The binder, a nanobody, covers a surface of CcmA, a cell shape determination protein from Burkholderiales, that is made largely of β-strands. Hydrophobic side chains lie there among acidic and polar ones, with the target's N-terminal segment alongside.

Target sequence: MNDQKDMSKENSIFIGEGVVFKGSIKAPNQAIISGKFDGELDARDVLIGASGVVTGKTTAQFVDVKGELNESVISRELLIVRGTGRVRGTVTYGEIEIERGGQVKGDMIQR

Starting binder: QVQLVETGGGLVQPGGSLRLSCTASGFTLSDYLMYWVRQAPGKGLEWLSGIYGKHGTKSYARSVKGRFTISRDNAKNTLYLQMNSLQPDDTAVYFCVKDDWSYSDDGVEYYWGQGTQVTVSS

Predicted complex (target, then binder):
Amino acid sequence: MNDQKDMSKENSIFIGEGVVFKGSIKAPNQAIISGKFDGELDARDVLIGASGVVTGKTTAQFVDVKGELNESVISRELLIVRGTGRVRGTVTYGEIEIERGGQVKGDMIQR
Amino acid sequence: QVQLVETGGGLVQPGGSLRLSCTASGFTLSDYLMYWVRQAPGKGLEWLSGIYGKHGTKSYARSVKGRFTISRDNAKNTLYLQMNSLQPDDTAVYFCVKDDWSYSDDGVEYYWGQGTQVTVSS
């Protein structure tokens, strides 16, 4: 009944497991990454699935990491690193929540 | 089983205030990404605000930042939107949305309430 109100299909992108993408993405709503992404990623919410690997520059209001996020992340409101999550590089955030088992390595900058 | 029920809409004069409530059942509200979204007559869906994480970090669209405040009461499993300085172009149906981003699944499902009408008019 509610399929017509699916925000994942509007101003959003889903990169599934097995997909390899290199380039730049701007998604005003959500970017859901379960494949391999190399480049610039800009969205309101960036959700990195357990099989997702993102390398390059990630910018968002909210970032939720179950997989890997490398090089640079700016999460203006909240960065959540889940128990399987691995974030490496320069990490800029408003607030950060790290679940038991989650790892952050590199420079952490709170703004 | 998942149910979202919005209340608190109505008719208000320009400059007025309303508080919308969204009572959730069938799930624990604080475990999920929760949004307020509106649809004005003849327009598309507009994301307004979300609340994230166990500590309830808030985010707002530029169109409502400073005027609207999202909050939640975890004991009552209820999400709120306090709307101040309302203007005629805030007239819309307002929806509470559950974003079902799952730790065990790499997919996203959205669950919507039926919506509540807000009309701002003299």

The structures are modelled, so read every effect on binding as a prediction, not a measurement. Numbering runs sequentially along each chain rather than by an antibody scheme. All mutations are in the binder, and each variant is compared with the parent sequence, the best design so far.

## Variant 1

Problem: Should Leu33 to Glu go into the affinity-maturation round?

Solution: No; it is predicted to undermine binding severely. In CDR1, Leu33 rests against the target's Phe62, whereas the glutamate variant has no reliable placement. A charge probably suits this aromatic patch poorly.

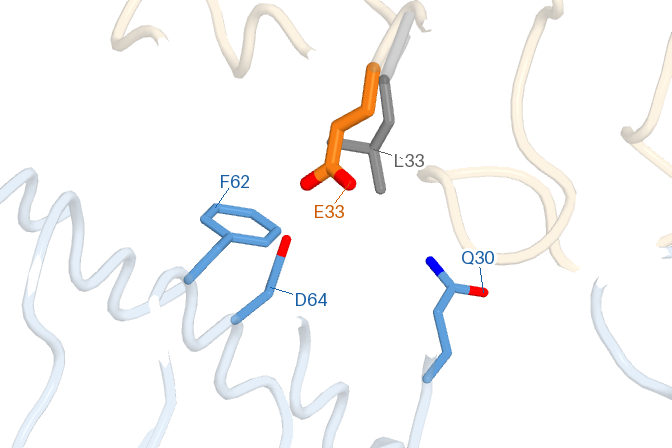
Leu33 to Glu, overlaid on the parent's pose, with the old side chain gray, the new one orange and target Gln30, Phe62 and Asp64 blue. Each close-up shows one of several predicted models, with close polar atoms joined by dashes; the text goes by what most predictions agree on, which may be fewer bonds.

## Variant 2

Problem: What verdict would you give Tyr52 to Arg with Tyr110 to Phe?

Solution: Unfavourable; predicted binding falls sharply. Tyr52 in CDR2 hydrogen-bonds to target Asp45 and touches Phe62, while Tyr110 in CDR3 lies against target Met7 and Ser8 and hydrogen-bonds to Gln30. No dependable complex emerges, and the blame cannot be divided.

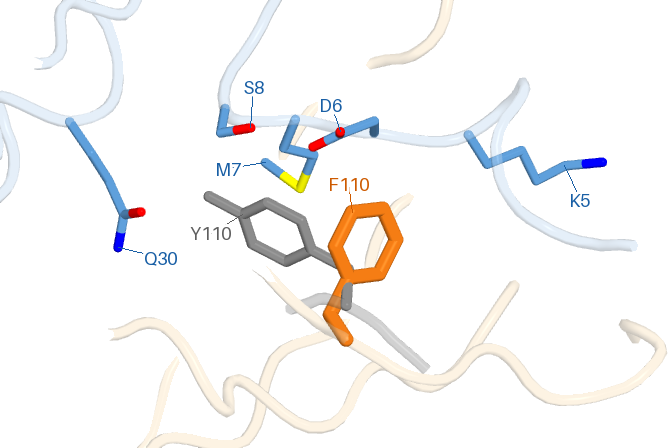
Tyr110 to Phe, overlaid on the parent's pose, near target Met7, Ser8 and Gln30.

## Variant 3

Problem: Does Asp99 to Asn hurt or help binding?

Solution: It helps in the model, and this becomes the parent sequence. The CDR3 residue's hydrogen bond to target Gln30 fades to a slight contact, while binder Val37 gains contact with target Met7. Shedding a charge at the interface may outweigh the lost bond.

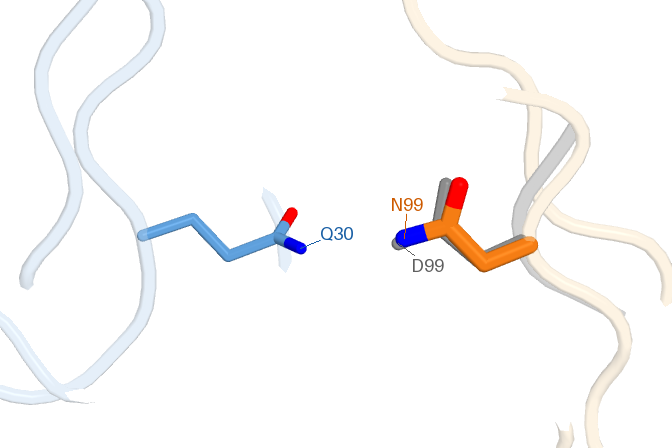
Asp99 to Asn beside target Gln30.

## Variant 4

Problem: True or false: Asp106 to Glu weakens binding?

Solution: False; predicted binding barely shifts, and the parent stays. Either acid at this CDR3 position only grazes target Phe14, so the extra length seems to matter little.

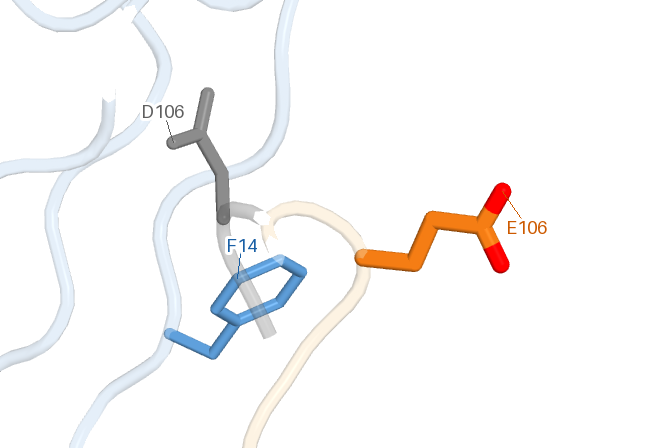
Asp106 to Glu near target Phe14, with the parent overlaid on the new pose.

## Variant 5

Problem: Should Gly53 to Glu and Ser59 to Thr go forward together?

Solution: No; they are expected to undermine binding. In CDR2, Glu53 forms a salt bridge with target Arg82, but position 59 loses its hydrogen bond to target Gln61. Binder Asp106 also approaches the like-charged target Glu17. A new salt bridge does not guarantee a net gain.

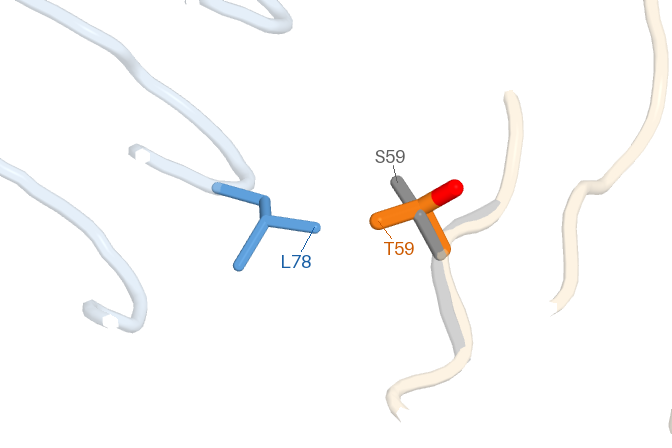
Ser59 to Thr near target Leu78, with the parent overlaid on the new pose.

## Variant 6

Problem: What is your verdict on Lys54 to Asn?

Solution: Unfavourable; computed binding goes down. This CDR2 position keeps its backbone hydrogen bond to target Glu97 but no longer nestles against it. Lysine's length and positive charge probably suit that acidic neighbour better.

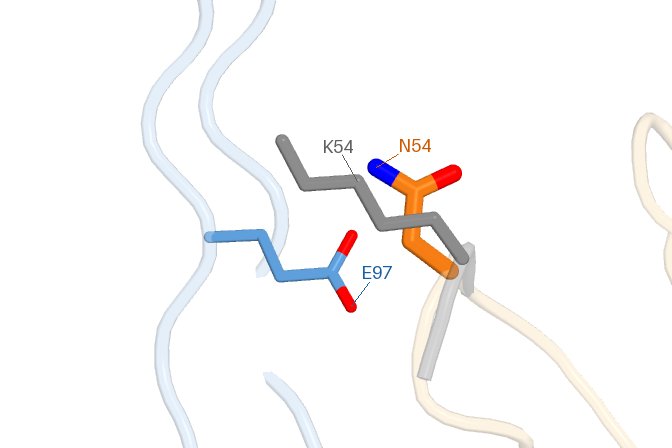
Lys54 to Asn beside target Glu97.

## Variant 7

Problem: Does Leu33 to Asp with Trp101 to Glu hurt or help?

Solution: It hurts predicted binding badly. Leu33 meets target Phe62, and Trp101 in CDR3 spreads across target Ile32, Leu47, Ile48, Gly49, Asp64 and Lys66. With two acids replacing these hydrophobic groups, the binder cannot be placed with confidence.

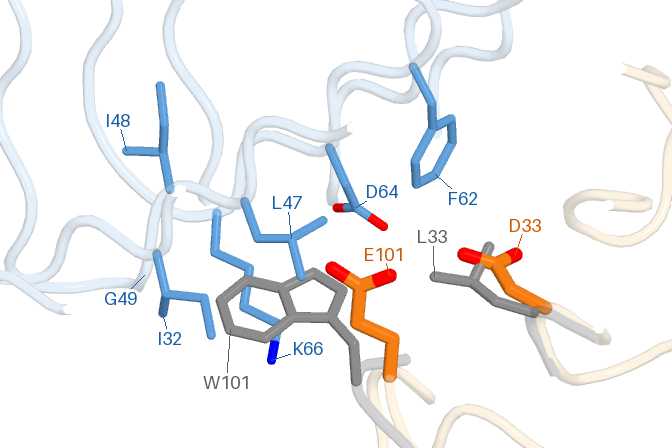
Leu33 to Asp and Trp101 to Glu, overlaid on the parent's pose, near target Leu47, Phe62 and Asp64.

## Variant 8

Problem: True or false: Asn99 to Leu makes a weaker binder?

Solution: False; it is predicted to be stronger and becomes the parent sequence. Leucine still skims target Gln30 and now brushes Leu47. A backbone hydrogen bond to target Lys66 passes from binder Ser104 to Ser102. These small changes do not clearly explain the gain.

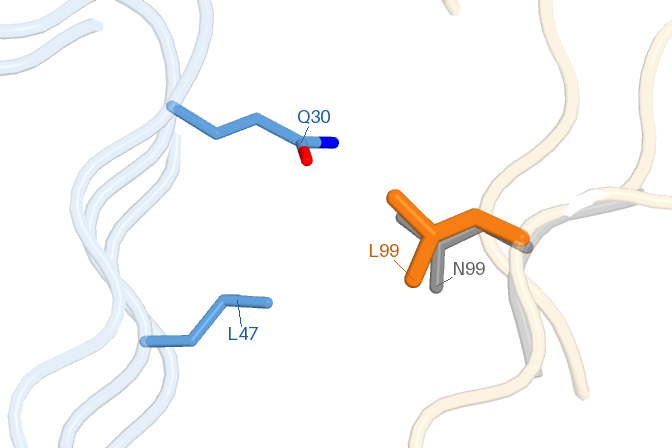
Asn99 to Leu near target Gln30 and Leu47.

## Variant 9

Problem: Should Leu33 to Asn with Tyr103 to Trp enter affinity maturation?

Solution: No; modelled binding suffers greatly. Asn33 still touches target Phe62, but CDR3 position 103 loses its backbone hydrogen bond to target Lys66. Binder Tyr52 shifts from target Asp64 to Asp45, which loses its bond to binder Tyr35. Either mutation could be responsible.

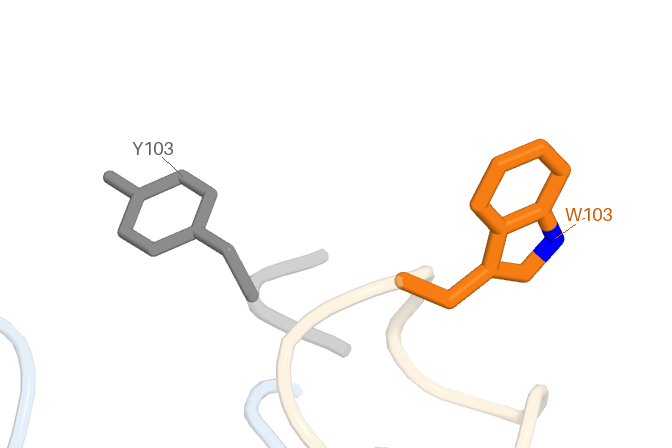
Tyr103 to Trp, with the parent overlaid on the new pose and no target residue close enough to draw.

## Variant 10

Problem: How would you judge Thr57 to Val with Tyr103 to Ser?

Solution: Neutral; predicted binding is flat, and the parent stays. In CDR2, valine keeps threonine's contacts with target Phe62, Glu77, Leu78 and Glu95, minus the hydrogen bond to Glu95. Position 103 loses its backbone bond to target Lys66. Neither bond appears essential.

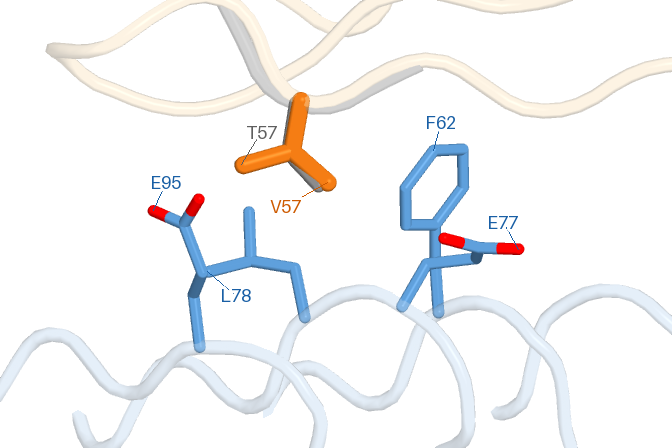
Thr57 to Val among target Phe62, Glu77, Leu78 and Glu95.

## Variant 11

Problem: Do Gly53 to His and Trp101 to Glu together hurt or help?

Solution: They hurt greatly in the prediction. Gly53 only skirts target Leu78, Ile80 and Glu97, whereas Trp101 covers the patch around target Leu47 and Asp64. The variant finds no convincing position. Losing the ring is a plausible cause, though histidine may contribute.

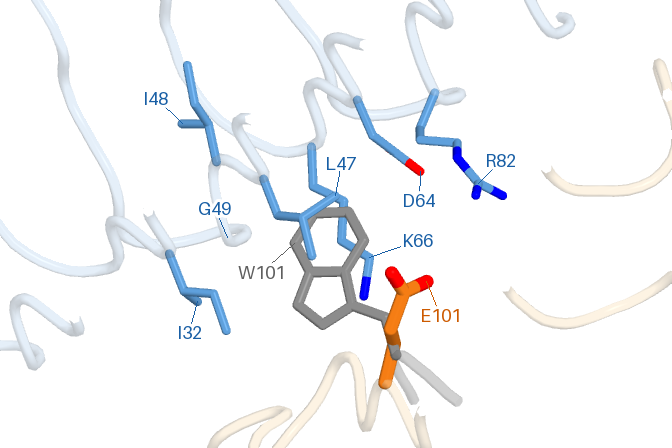
Trp101 to Glu near target Leu47, Asp64 and Lys66.

## Variant 12

Problem: True or false: Trp101 to Arg weakens binding?

Solution: True; predicted binding becomes far weaker. Tryptophan's contacts with target Leu47, Ile48, Gly49, Asp64 and Lys66 give way to an uncertain complex. Although arginine could in principle pair with Asp64, this patch seems to need a broad aromatic face.

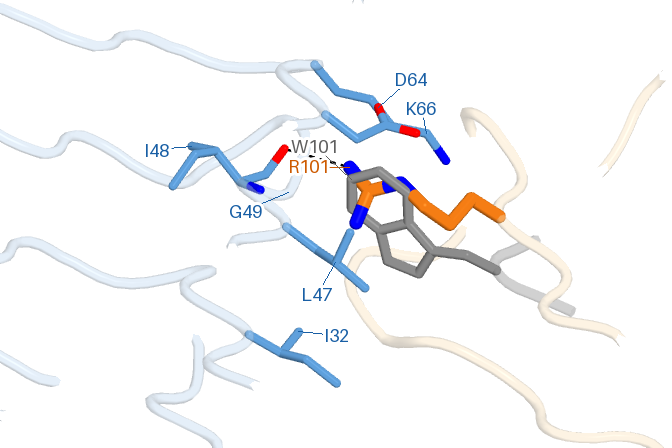
Trp101 to Arg near target Leu47, Asp64 and Lys66.

## Variant 13

Problem: Should Gly53 to Ser go into the maturation round?

Solution: No; it is predicted to undermine binding. Serine adds a hydrogen bond to target Glu97, but binder Tyr52 loses its hold on target Asp64 and Ile80. Glycine may allow the loop shape that seats this tyrosine.

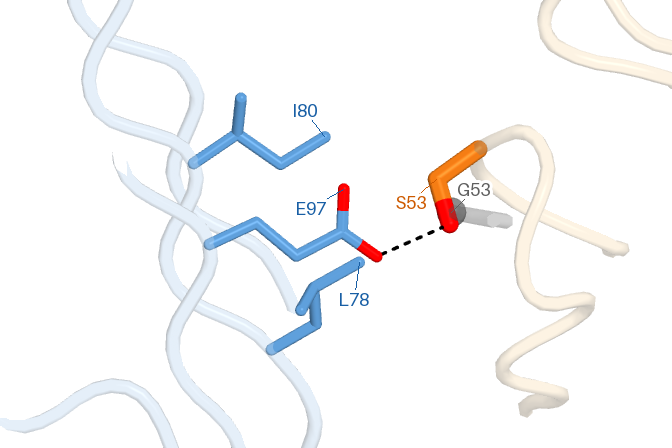
Gly53 to Ser near target Leu78, Ile80 and Glu97.

## Variant 14

Problem: What verdict would you give His55 to Arg with Tyr110 to Gln?

Solution: Favourable; computed binding goes up, and both join the parent sequence. Gln110 gives up tyrosine's bond to target Gln30 but hydrogen-bonds to Asp6 and the Met7 backbone. In CDR2, Arg55 lightly touches target Glu95 as well as Glu97, where positive charge may help. Neither mutation can be credited alone.

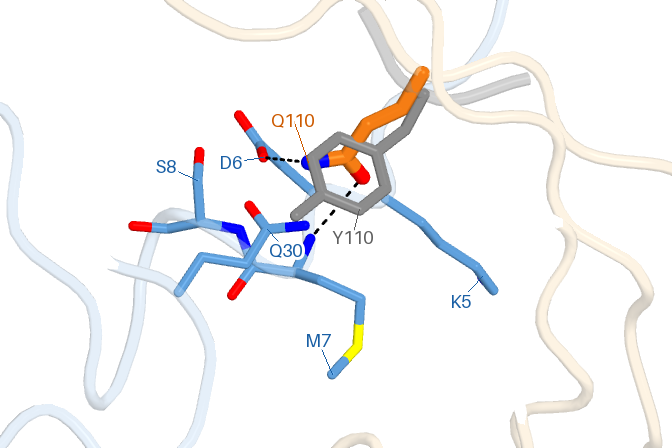
Tyr110 to Gln near target Asp6, Met7 and Gln30.

## Variant 15

Problem: Does Ser59 to Glu hurt or help?

Solution: It hurts modelled binding severely. Serine sits against target Phe62, and glutamate leaves no trustworthy arrangement. It may be too large, and the target's nearby Asp45 and Glu77 could repel it.

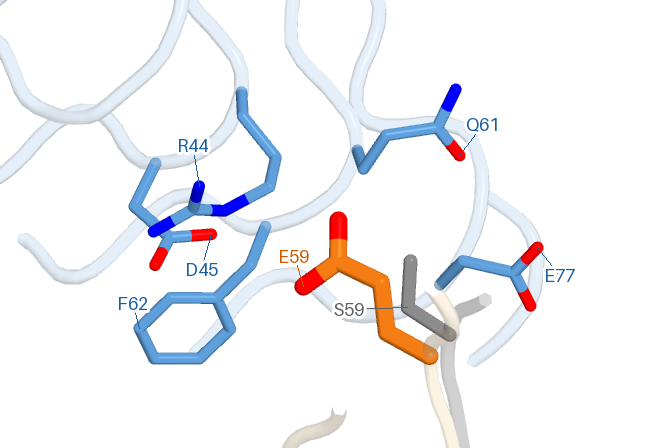
Ser59 to Glu near target Asp45, Phe62 and Glu77.

## Variant 16

Problem: True or false: Ser59 to Thr alone makes a weaker binder?

Solution: True; it is predicted to be much weaker. Threonine touches target Glu77 instead of Phe62. Binder Tyr52, Lys54 and Thr57 lose their packing against target Asp64, Glu97 and Phe62, respectively. One extra methyl group apparently unsettles much of CDR2.

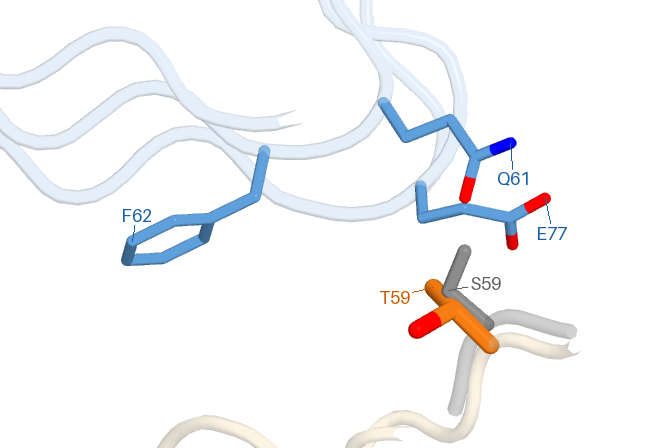
Ser59 to Thr near target Gln61, Phe62 and Glu77.

## Variant 17

Problem: Should Gln110 to Met be carried forward?

Solution: No; binding is expected to weaken. Methionine leans on target Ser8 but loses the hydrogen bonds to Asp6 and the Met7 backbone. Binder Trp112 also loses its bond to the target's Lys5 backbone. This segment seems to prefer a polar partner at position 110.

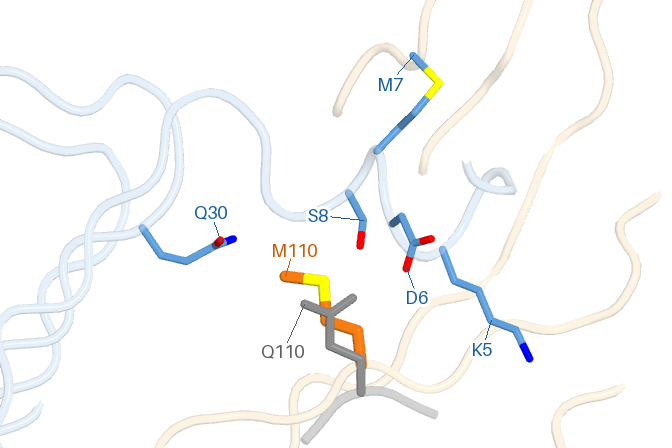
Gln110 to Met near target Asp6, Met7 and Ser8.

## Variant 18

Problem: What is your verdict on Leu99 to Asn with Asp106 to Val?

Solution: Favourable; predicted binding rises, and both enter the parent sequence. Asn99 hydrogen-bonds to target Gln30, which leucine only brushed, although binder Gln110 lets go of target Asp6. Val106, like aspartate, just grazes target Phe14. Removing an acid near target Glu17 might help, but that is not isolated. Since leucine beat asparagine earlier, the preference at position 99 may depend on context.

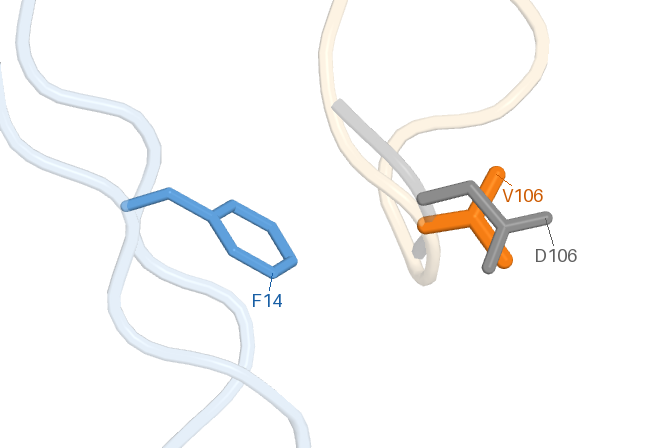
Asp106 to Val beside target Phe14.

## Variant 19

Problem: Does Thr57 to Phe hurt or help?

Solution: It hurts, with a large predicted loss. Threonine fits among target Phe62, Glu77, Leu78 and Glu95, while the phenylalanine variant cannot be positioned reliably. Since similarly sized valine was tolerated, the ring is probably too bulky.

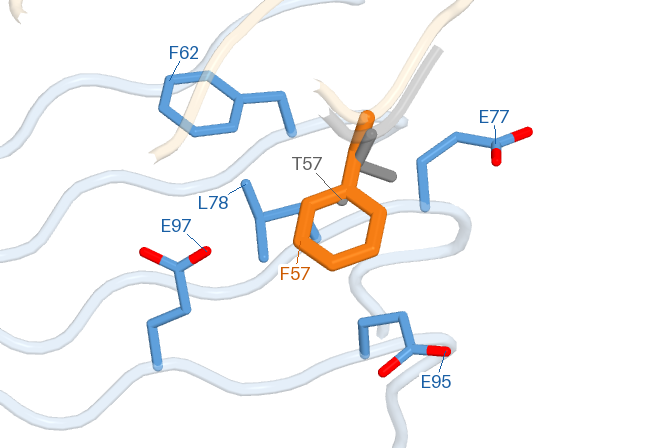
Thr57 to Phe among target Phe62, Glu77, Leu78 and Glu95.

## What the target wants

Variant 18 is the best design overall, with far better predicted binding than the start. It carries His55 to Arg, Asp99 to Asn, Asp106 to Val and Tyr110 to Gln.

Final binder: QVQLVETGGGLVQPGGSLRLSCTASGFTLSDYLMYWVRQAPGKGLEWLSGIYGKRGTKSYARSVKGRFTISRDNAKNTLYLQMNSLQPDDTAVYFCVKNDWSYSDVGVEQYWGQGTQVTVSS

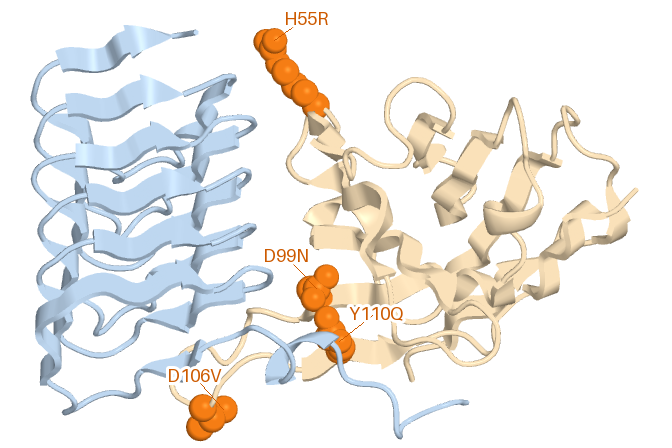
The whole final complex, with the target pale blue, the binder pale orange and the side chains that differ from the start as orange spheres.

The predictions favour hydrophobic cover for the target's strands: Trp101 over target Leu47 and Asp64, and Leu33 and Tyr52 against target Phe62. Of these, only Trp101 was mutated alone. In CDR2 they favour glycine at 53, a compact threonine or valine at 57 and serine at 59, with positive side chains at 54 and perhaps 55 facing target Glu97.

Near the target's N-terminus, they favour a hydrogen-bonding glutamine at 110, while framework Leu45 and Trp112 lie against target Lys5 and Met7. An uncharged residue is preferred at 99, and possibly at 106. The changes to avoid are charges at 33 or 101, added bulk at 53, 57 or 59, and new polar bonds that come at the cost of existing packing.